# Reading the interface of a TsaB minibinder

The target is TsaB from Actinomycetota, the tRNA (adenosine(37)-N6)-threonylcarbamoyltransferase complex dimerization subunit type 1.

Target sequence: MLILAFDTATERATSAIVSDGEVLGERVSRASTVLEDVDALLRQAGAHAGDLDALAVGTGPGSFTGTRIGLAAARGLALALGVPVAGVSTLDALAAGAPGALPVIDARRREIFVPGPRVLAPADLLLEPATVCVGDGAVLYREVLESAGAEVPPDEDERHVPRARFHAQLARSFGDAGLVEPIYVRMPDAERAAR

Starting minibinder, 78 residues: GFEELKKELDELAEELKDDEDADETLQLLKKMIKWFKENVLSWDDISEEQAKTIKKILELLESIVEKIEKEQEEAKKQ

Predicted structure:
Amino acid sequence: MLILAFDTATERATSAIVSDGEVLGERVSRASTVLEDVDALLRQAGAHAGDLDALAVGTGPGSFTGTRIGLAAARGLALALGVPVAGVSTLDALAAGAPGALPVIDARRREIFVPGPRVLAPADLLLEPATVCVGDGAVLYREVLESAGAEVPPDEDERHVPRARFHAQLARSFGDAGLVEPIYVRMPDAERAAR
Amino acid sequence: GFEELKKELDELAEELKDDEDADETLQLLKKMIKWFKENVLSWDDISEEQAKTIKKILELLESIVEKIEKEQEEAKKQ
Repeated sequence: MLILAFDTATERATSAIVSDGEVLGERVSRASTVLEDVDALLRQAGAHAGDLDALAVGTGPGSFTGTRIGLAAARGLALALGVPVAGVSTLDALAAGAPGALPVIDARRREIFVPGPRVLAPADLLLEPATVCVGDGAVLYREVLESAGAEVPPDEDERHVPRARFHAQLARSFGDAGLVEPIYVRMPDAERAAR
Repeated sequence: GFEELKKELDELAEELKDDEDADETLQLLKKMIKWFKENVLSWDDISEEQAKTIKKILELLESIVEKIEKEQEEAKKQ
């Protein structure tokens, strides 16, 4: 089973081609170049787009525009190729790349996304001592999180990237691409204003 | 389906009018068009139904790109 996986929910876009659980290739770049990455991955695998059996796509939470354009690409590819799609949480992919760590994604407006999924200010996150935090939200709010007792790997650590091999690994329910939707997380304005 | 893709792309185009990342998203849409033409439409074993579906998707993508580019051009004239 040949799976193409990609995620554009965070600034570091990722893509991978996986055959029966074996990673044939993986790339990390930008959303604007993700399809060039897919071309390179197909050539590296000696495969054609028509050889793909399924897609796995990151659903966020993350960049609103980035998640939606990645999902649109997945829907278009699935329709064109006649293949099913599985949506995979971007938080779940981060967690799979760093077992035991807390995934933290930048939600803008000085907020973060964490498992639940939930959105909150970094200072409001309750942490057990020595919790390892990964993701672009952990990098961005390193000072706040480390002051609360967290451990944040160096900025260049690959655990901060939702690597697409994990989207392929986690994908379970392949189905109609029209049924895959972005994960939207909202914080009520009244709750935010009270801070 | 196709109607859900169209709805999503129309909404994305509307949001890009005010988005600082509009050029990056427009480039991705153009690369999708190129990708389908080079990697899927040229596929030797493509069925008539698949080719028809791909052509509809290409028409949709080209329409969305044209809409975005027209709106950007009009904004520059102001």

Every structure and outcome here reflects a computed view of the interface, and none comes from a laboratory measurement.

## Around the target's Arg68 and Arg30

The starting design is the initial template, the best design so far against which each candidate is compared. The first candidate carries L12F in the binder's first helix, where Leu12 rests against the target's Ile69. It is predicted to bind more weakly and is set aside. No reliable bound arrangement emerges, so it is only a guess that the larger, rigid ring fits less comfortably than leucine.

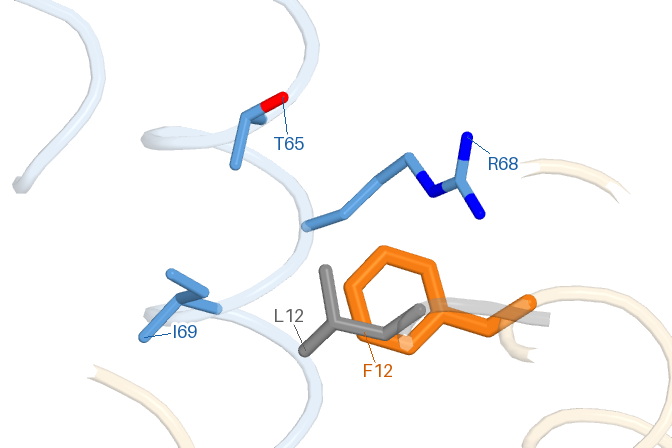
L12F, with the old side chain in gray, the new one in orange, and the target's Thr65, Arg68 and Ile69 in blue. Dashes in these pictures mark polar contacts in a single prediction; the text counts only contacts that most of the models share.

In the second helix, E24S replaces a glutamate that forms a salt bridge with the target's Arg30. The substitution is predicted to be deleterious, and Glu24 stays. The binder's placement becomes uncertain, perhaps because a short, uncharged serine cannot reproduce glutamate's reach or its attraction to arginine.

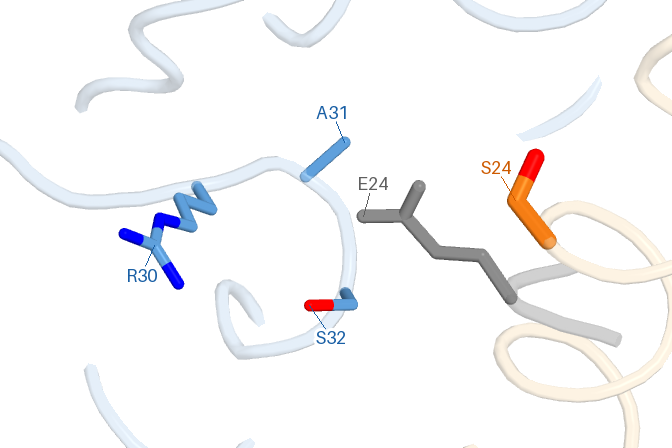
E24S beside the target's Arg30, Ala31 and Ser32.

E15D shortens an acidic side chain in the first helix, where Glu15 lies against the target's Phe64 and pairs with its Arg68. This candidate is predicted to bind more tightly and becomes the template. Aspartate keeps the same partners, so the contacts alone do not explain the gain. With one fewer methylene group, it may give up less freedom of movement when the salt bridge forms.

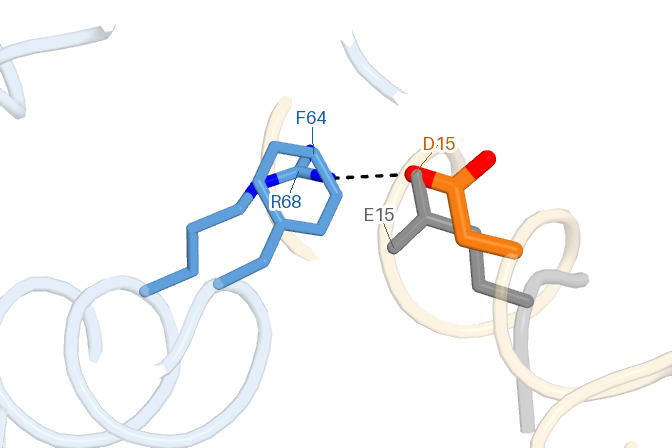
E15D with the target's Phe64 and Arg68.

D15K then puts a long, positive side chain in place of that aspartate, next to the target's Phe64 and Arg68. Predicted binding is far weaker, so the template retains Asp15. The complex cannot be modelled with confidence, but repulsion is a plausible cause: either acid can pair with Arg68, whereas lysine brings a like charge toward it.

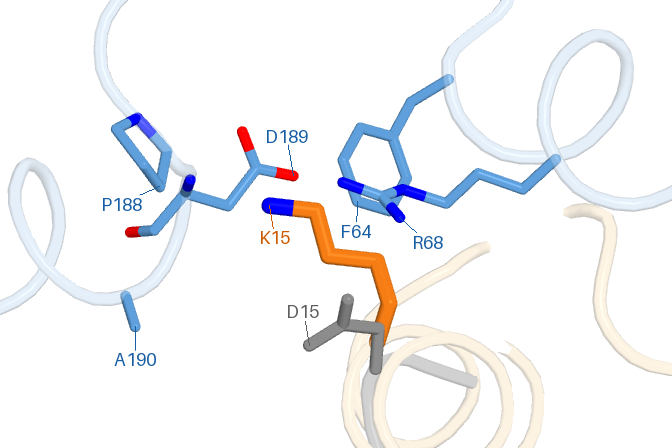
D15K among the target's Phe64, Arg68, Pro188, Asp189 and Ala190.

## The binder's loop and the hydrophobic center

The next candidate combines W43R and I54V. The binder's Trp43 sits in a loop against the target's His48 and Gly50, while Ile54, in the third helix, meets the target's Ala80. Together the substitutions are predicted to strengthen binding greatly, and both enter the template.

Arg43 only grazes Gly50, and the smaller Val54 still reaches Ala80. Elsewhere, the binder's Leu12, Asp21 and Gln27 gain contacts with the target's Arg68, Thr65 and Ser32, respectively, while its Glu11 and Asp21 lose salt bridges. Shedding bulk may let the helices settle differently, though neither substitution can be credited alone.

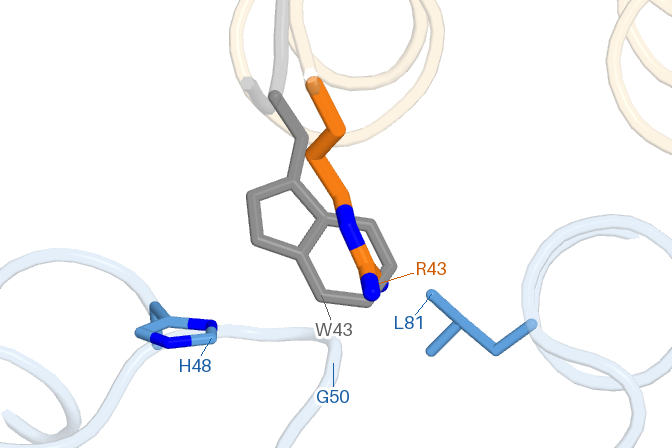
W43R near the target's His48, Gly50 and Leu81.

M32L alters the middle of the second helix, where Met32 nestles against the target's Leu35 and Ala73. The candidate is predicted to bind more weakly and is not kept. Leucine touches the same residues, but the binder's Leu12 loses contact with the target's Arg68, and its Gln27 loses a hydrogen bond to the target's Ser32. Although new salt bridges form elsewhere, flexible, unbranched methionine may fit this template better.

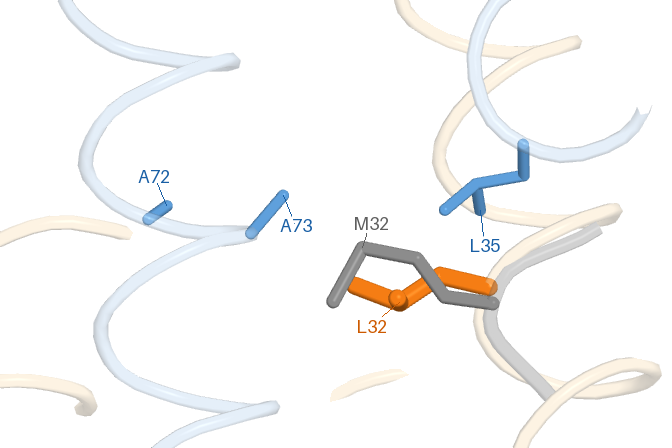
M32L facing the target's Leu35, Ala72 and Ala73.

L12G removes the side chain of the binder's Leu12, which now lies against both Arg68 and Ile69 of the target. This is predicted to be strongly deleterious, and leucine remains. Glycine makes only glancing contact with Arg68 and none with Ile69. The likely costs are lost hydrophobic packing and a less stable helix, since glycine makes the backbone more flexible.

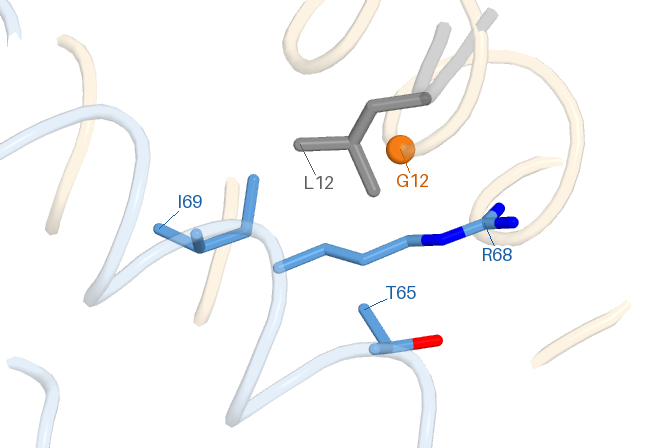
L12G next to the target's Thr65, Arg68 and Ile69.

## Near the target's Arg75, Glu36 and Asp39

E8Q and K31Y together replace two charged binder residues. Glu8, in the first helix, forms a salt bridge with the target's Arg75. Lys31, in the second, pairs with the target's Glu36 and donates a hydrogen bond to the backbone of its Ser32. The combination is predicted to be about neutral, leaving the template unchanged.

Gln8 hydrogen-bonds to the backbone of the target's Arg68 and lies along Leu71, Ala72 and Arg75. Tyr31 leans on the target's Leu35 and Glu36 and hydrogen-bonds to Asp39. These interactions may compensate for the lost salt bridges, or one substitution may help while the other hurts.

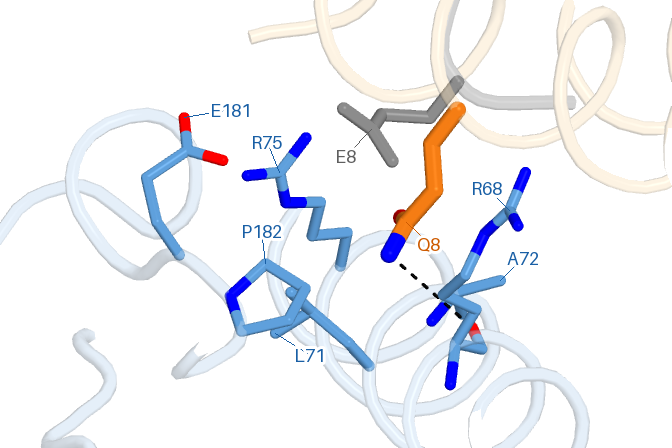
E8Q with target residues including Arg68, Leu71, Ala72 and Arg75.

W35R exchanges an aromatic side chain in the second helix for a positive one. The binder's Trp35 contacts the target's Leu35, Ala49 and Leu77 and forms a hydrogen bond with its Asp39. Binding is predicted to weaken sharply, so Trp35 stays. The candidate has no dependable docked position. Arginine could in principle pair with Asp39, but it probably cannot replace a broad ring against the surrounding nonpolar surface.

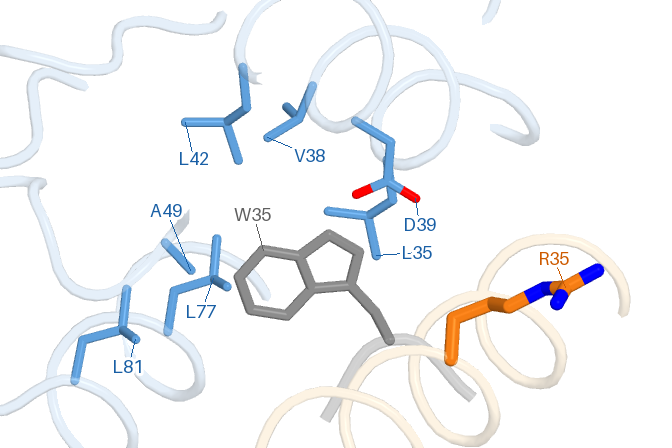
W35R superimposed on the template's pose, with target residues including Leu35, Asp39, Ala49 and Leu77.

## The surface formed by the target's Leu35, Ile69 and Ala73

Back in the first helix, L12K introduces a charge where leucine meets the target's Arg68 and Ile69. The candidate is predicted to bind much more weakly and is dropped. Its contacts are too uncertain to interpret, though lysine would presumably place a positive charge near both an arginine and a hydrophobic side chain. Alongside the phenylalanine and glycine results, this suggests that position 12 favors a medium-sized nonpolar residue.

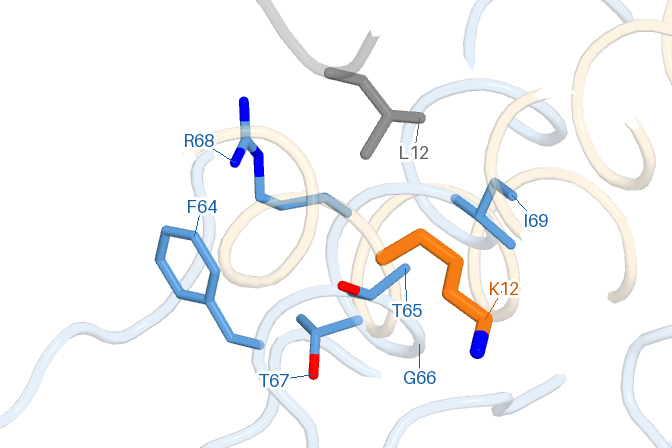
L12K overlaid on the template's pose, beside the target's stretch from Phe64 to Ile69.

M32I places isoleucine where the binder's methionine touches the target's Leu35 and Ala73. A large loss of binding is predicted, and the template keeps Met32. Isoleucine retains those neighbors, while the binder's Asp21 loses its packing against the target's Thr65 and its Gln27 loses the bond to Ser32 on the target. Branching right next to the backbone may disturb how the helix sits, so hydrophobicity alone seems insufficient here.

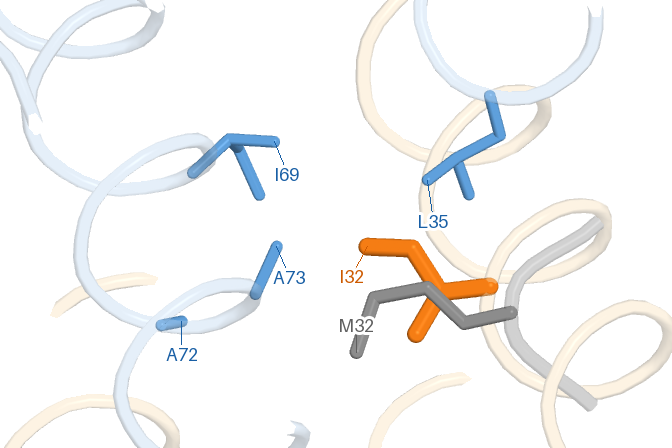
M32I amid the target's Leu35, Ile69, Ala72 and Ala73.

One helical turn away, the binder's Leu28 spans the target's Leu35 and Ile69, and L28E makes it acidic. The substitution is predicted to be highly deleterious and is not adopted. No trustworthy complex results. A likely reason is that burying a carboxylate between nonpolar side chains strips away its water without supplying a partner.

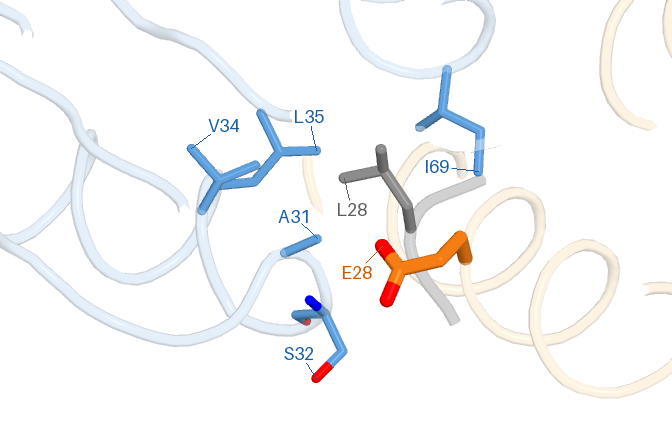
L28E with the target's Ala31, Ser32, Val34, Leu35 and Ile69.

L28K puts the opposite charge at the same contact with the target's Leu35 and Ile69. It too is predicted to weaken binding greatly, so Leu28 remains. Lysine still touches Ile69, but it leaves Leu35 for the target's Ala31 and Ser32. Since both charges fare badly, the site probably needs a hydrophobic side chain.

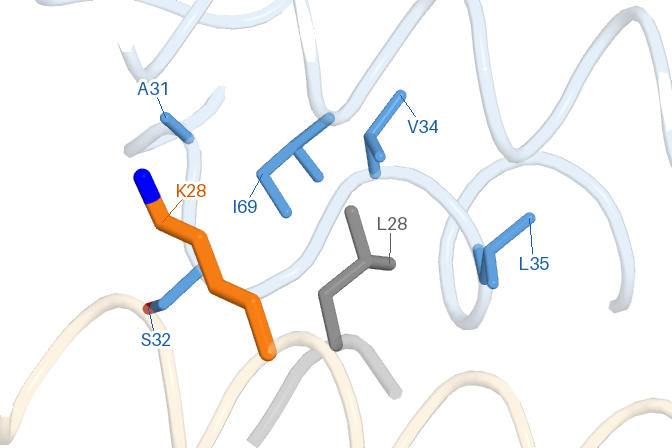
L28K alongside the target's Ala31, Ser32, Val34, Leu35 and Ile69.

D21I and M32A arrive together in the second helix. Asp21 touches and hydrogen-bonds to the target's Thr65, and Met32 contacts the target's Leu35 and Ala73. This candidate is predicted to bind far more weakly, and neither substitution is carried forward. Ile21 stays against Thr65 without the hydrogen bond, while Ala32 scarcely reaches Leu35 and loses Ala73. A gap at position 32 would fit that site's sensitivity to shape, but the lost polar contact could also contribute.

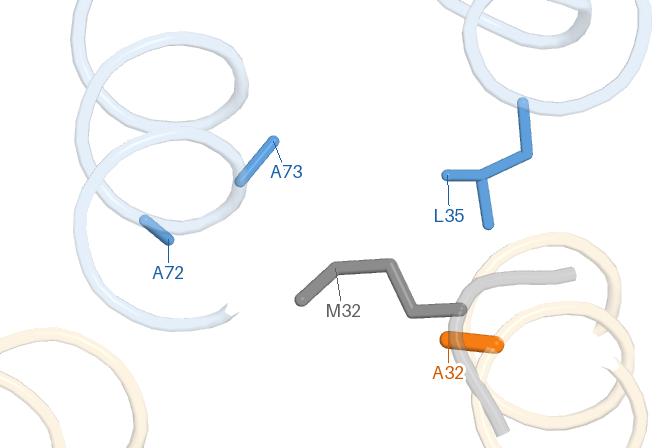
M32A opposite the target's Leu35, Ala72 and Ala73.

## Around the target's Leu77

F36L substitutes a smaller, aliphatic side chain in the second helix, where Phe36 lies on the target's Gly76, Leu77 and Ala80. The candidate is predicted to bind much more tightly and becomes the template.

Leu36 only brushes those residues, and the new contacts appear elsewhere. The binder's Leu9 reaches the target's Ala72, its Trp35 meets the target's Val38, and the backbone of its Gly1 hydrogen-bonds to the target's Asp176. The binder's Glu4 also no longer sits close to the like charge of Asp176. The phenyl ring may have been holding the rest of the binder away from a better fit.

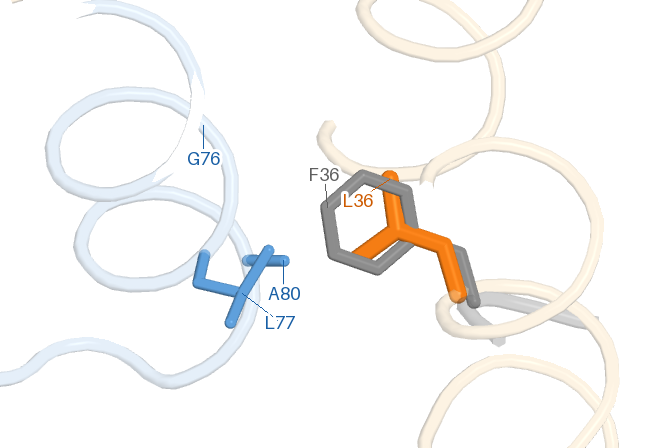
F36L by the target's Gly76, Leu77 and Ala80.

L12F returns, now paired with W35F. In this template, Leu12 contacts the target's Arg68 and Ile69, while Trp35 covers the target's Leu35, Val38, Ala49 and Leu77 and hydrogen-bonds to Asp39. The pair is predicted to weaken binding and is set aside.

Phe12 keeps leucine's partners and adds the target's Thr65. Phe35 picks up the target's Leu42, but loses contact with Leu35 and cannot donate the hydrogen bond to Asp39. Either substitution could be responsible, especially as L12F alone is unfavorable in the starting design.

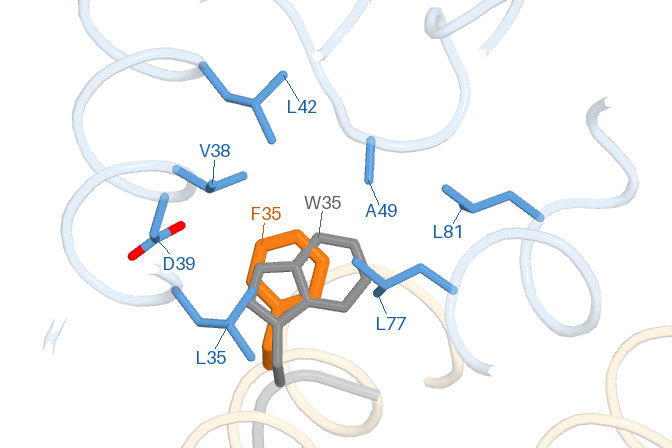
W35F with target residues including Leu35, Val38, Asp39, Leu42, Ala49 and Leu77.

M32L is applied to the template containing Leu36, again replacing the methionine that meets the target's Leu35 and Ala73. This time it is predicted to be roughly neutral, and Met32 stays. Leu32 holds those contacts and also reaches the target's Leu77, while the binder's Leu9 loses the target's Ala72. Only F36L separates this candidate from the earlier M32L one, which suggests that a smaller neighbor at position 36 leaves room for leucine at 32.

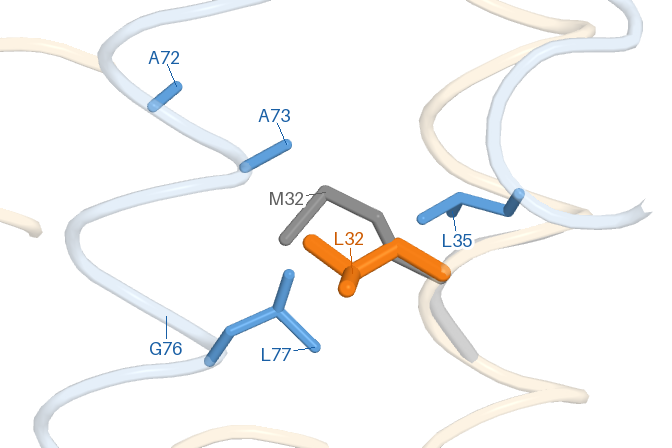
M32L among the target's Leu35, Ala72, Ala73, Gly76 and Leu77.

## The whole interface

The best design overall carries E15D, F36L, W43R and I54V. It is predicted to bind far more tightly than the starting design, and its interface is modelled with confidence.

Final sequence: GFEELKKELDELAEDLKDDEDADETLQLLKKMIKWLKENVLSRDDISEEQAKTVKKILELLESIVEKIEKEQEEAKKQ

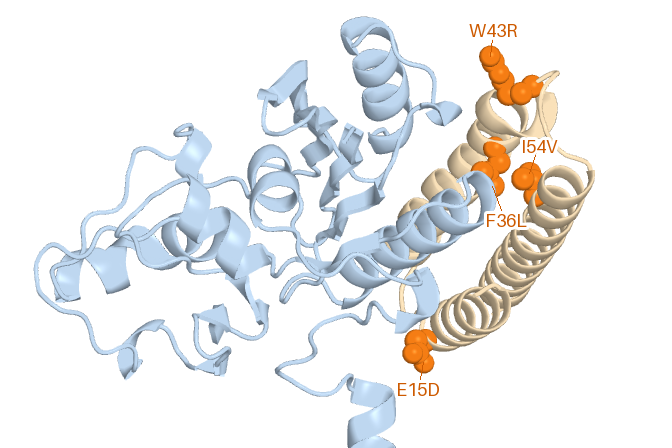
The final complex, with the target in pale blue, the binder in pale orange and the side chains that differ from the start as orange spheres.

The predictions favor a hydrophobic center made from the binder's Leu12, Leu28 and Met32, covering the target's Leu35, Ile69 and Ala73. Leucine is the best of the residues tried at positions 12 and 28. Position 32 favors methionine, with leucine tolerated once Leu36 is present. Beside them, the binder's Trp35 offers both a broad nonpolar ring and a hydrogen bond to the target's Asp39.

Around that center, the predictions favor a short acid at binder position 15 to pair with the target's Arg68, and glutamate over serine at 24. They also favor leucine over phenylalanine at 36, and Arg43 together with Val54, even though positions 36 and 43 then make little direct contact.

The changes to avoid, according to these predictions, are lysine at binder positions 12 and 15, either charge at 28, arginine at 35, glycine or phenylalanine at 12, and isoleucine at 32. In the models, this surface of TsaB prefers well-fitted nonpolar side chains in the middle, complementary polar groups around them, and modest bulk near its Ala80.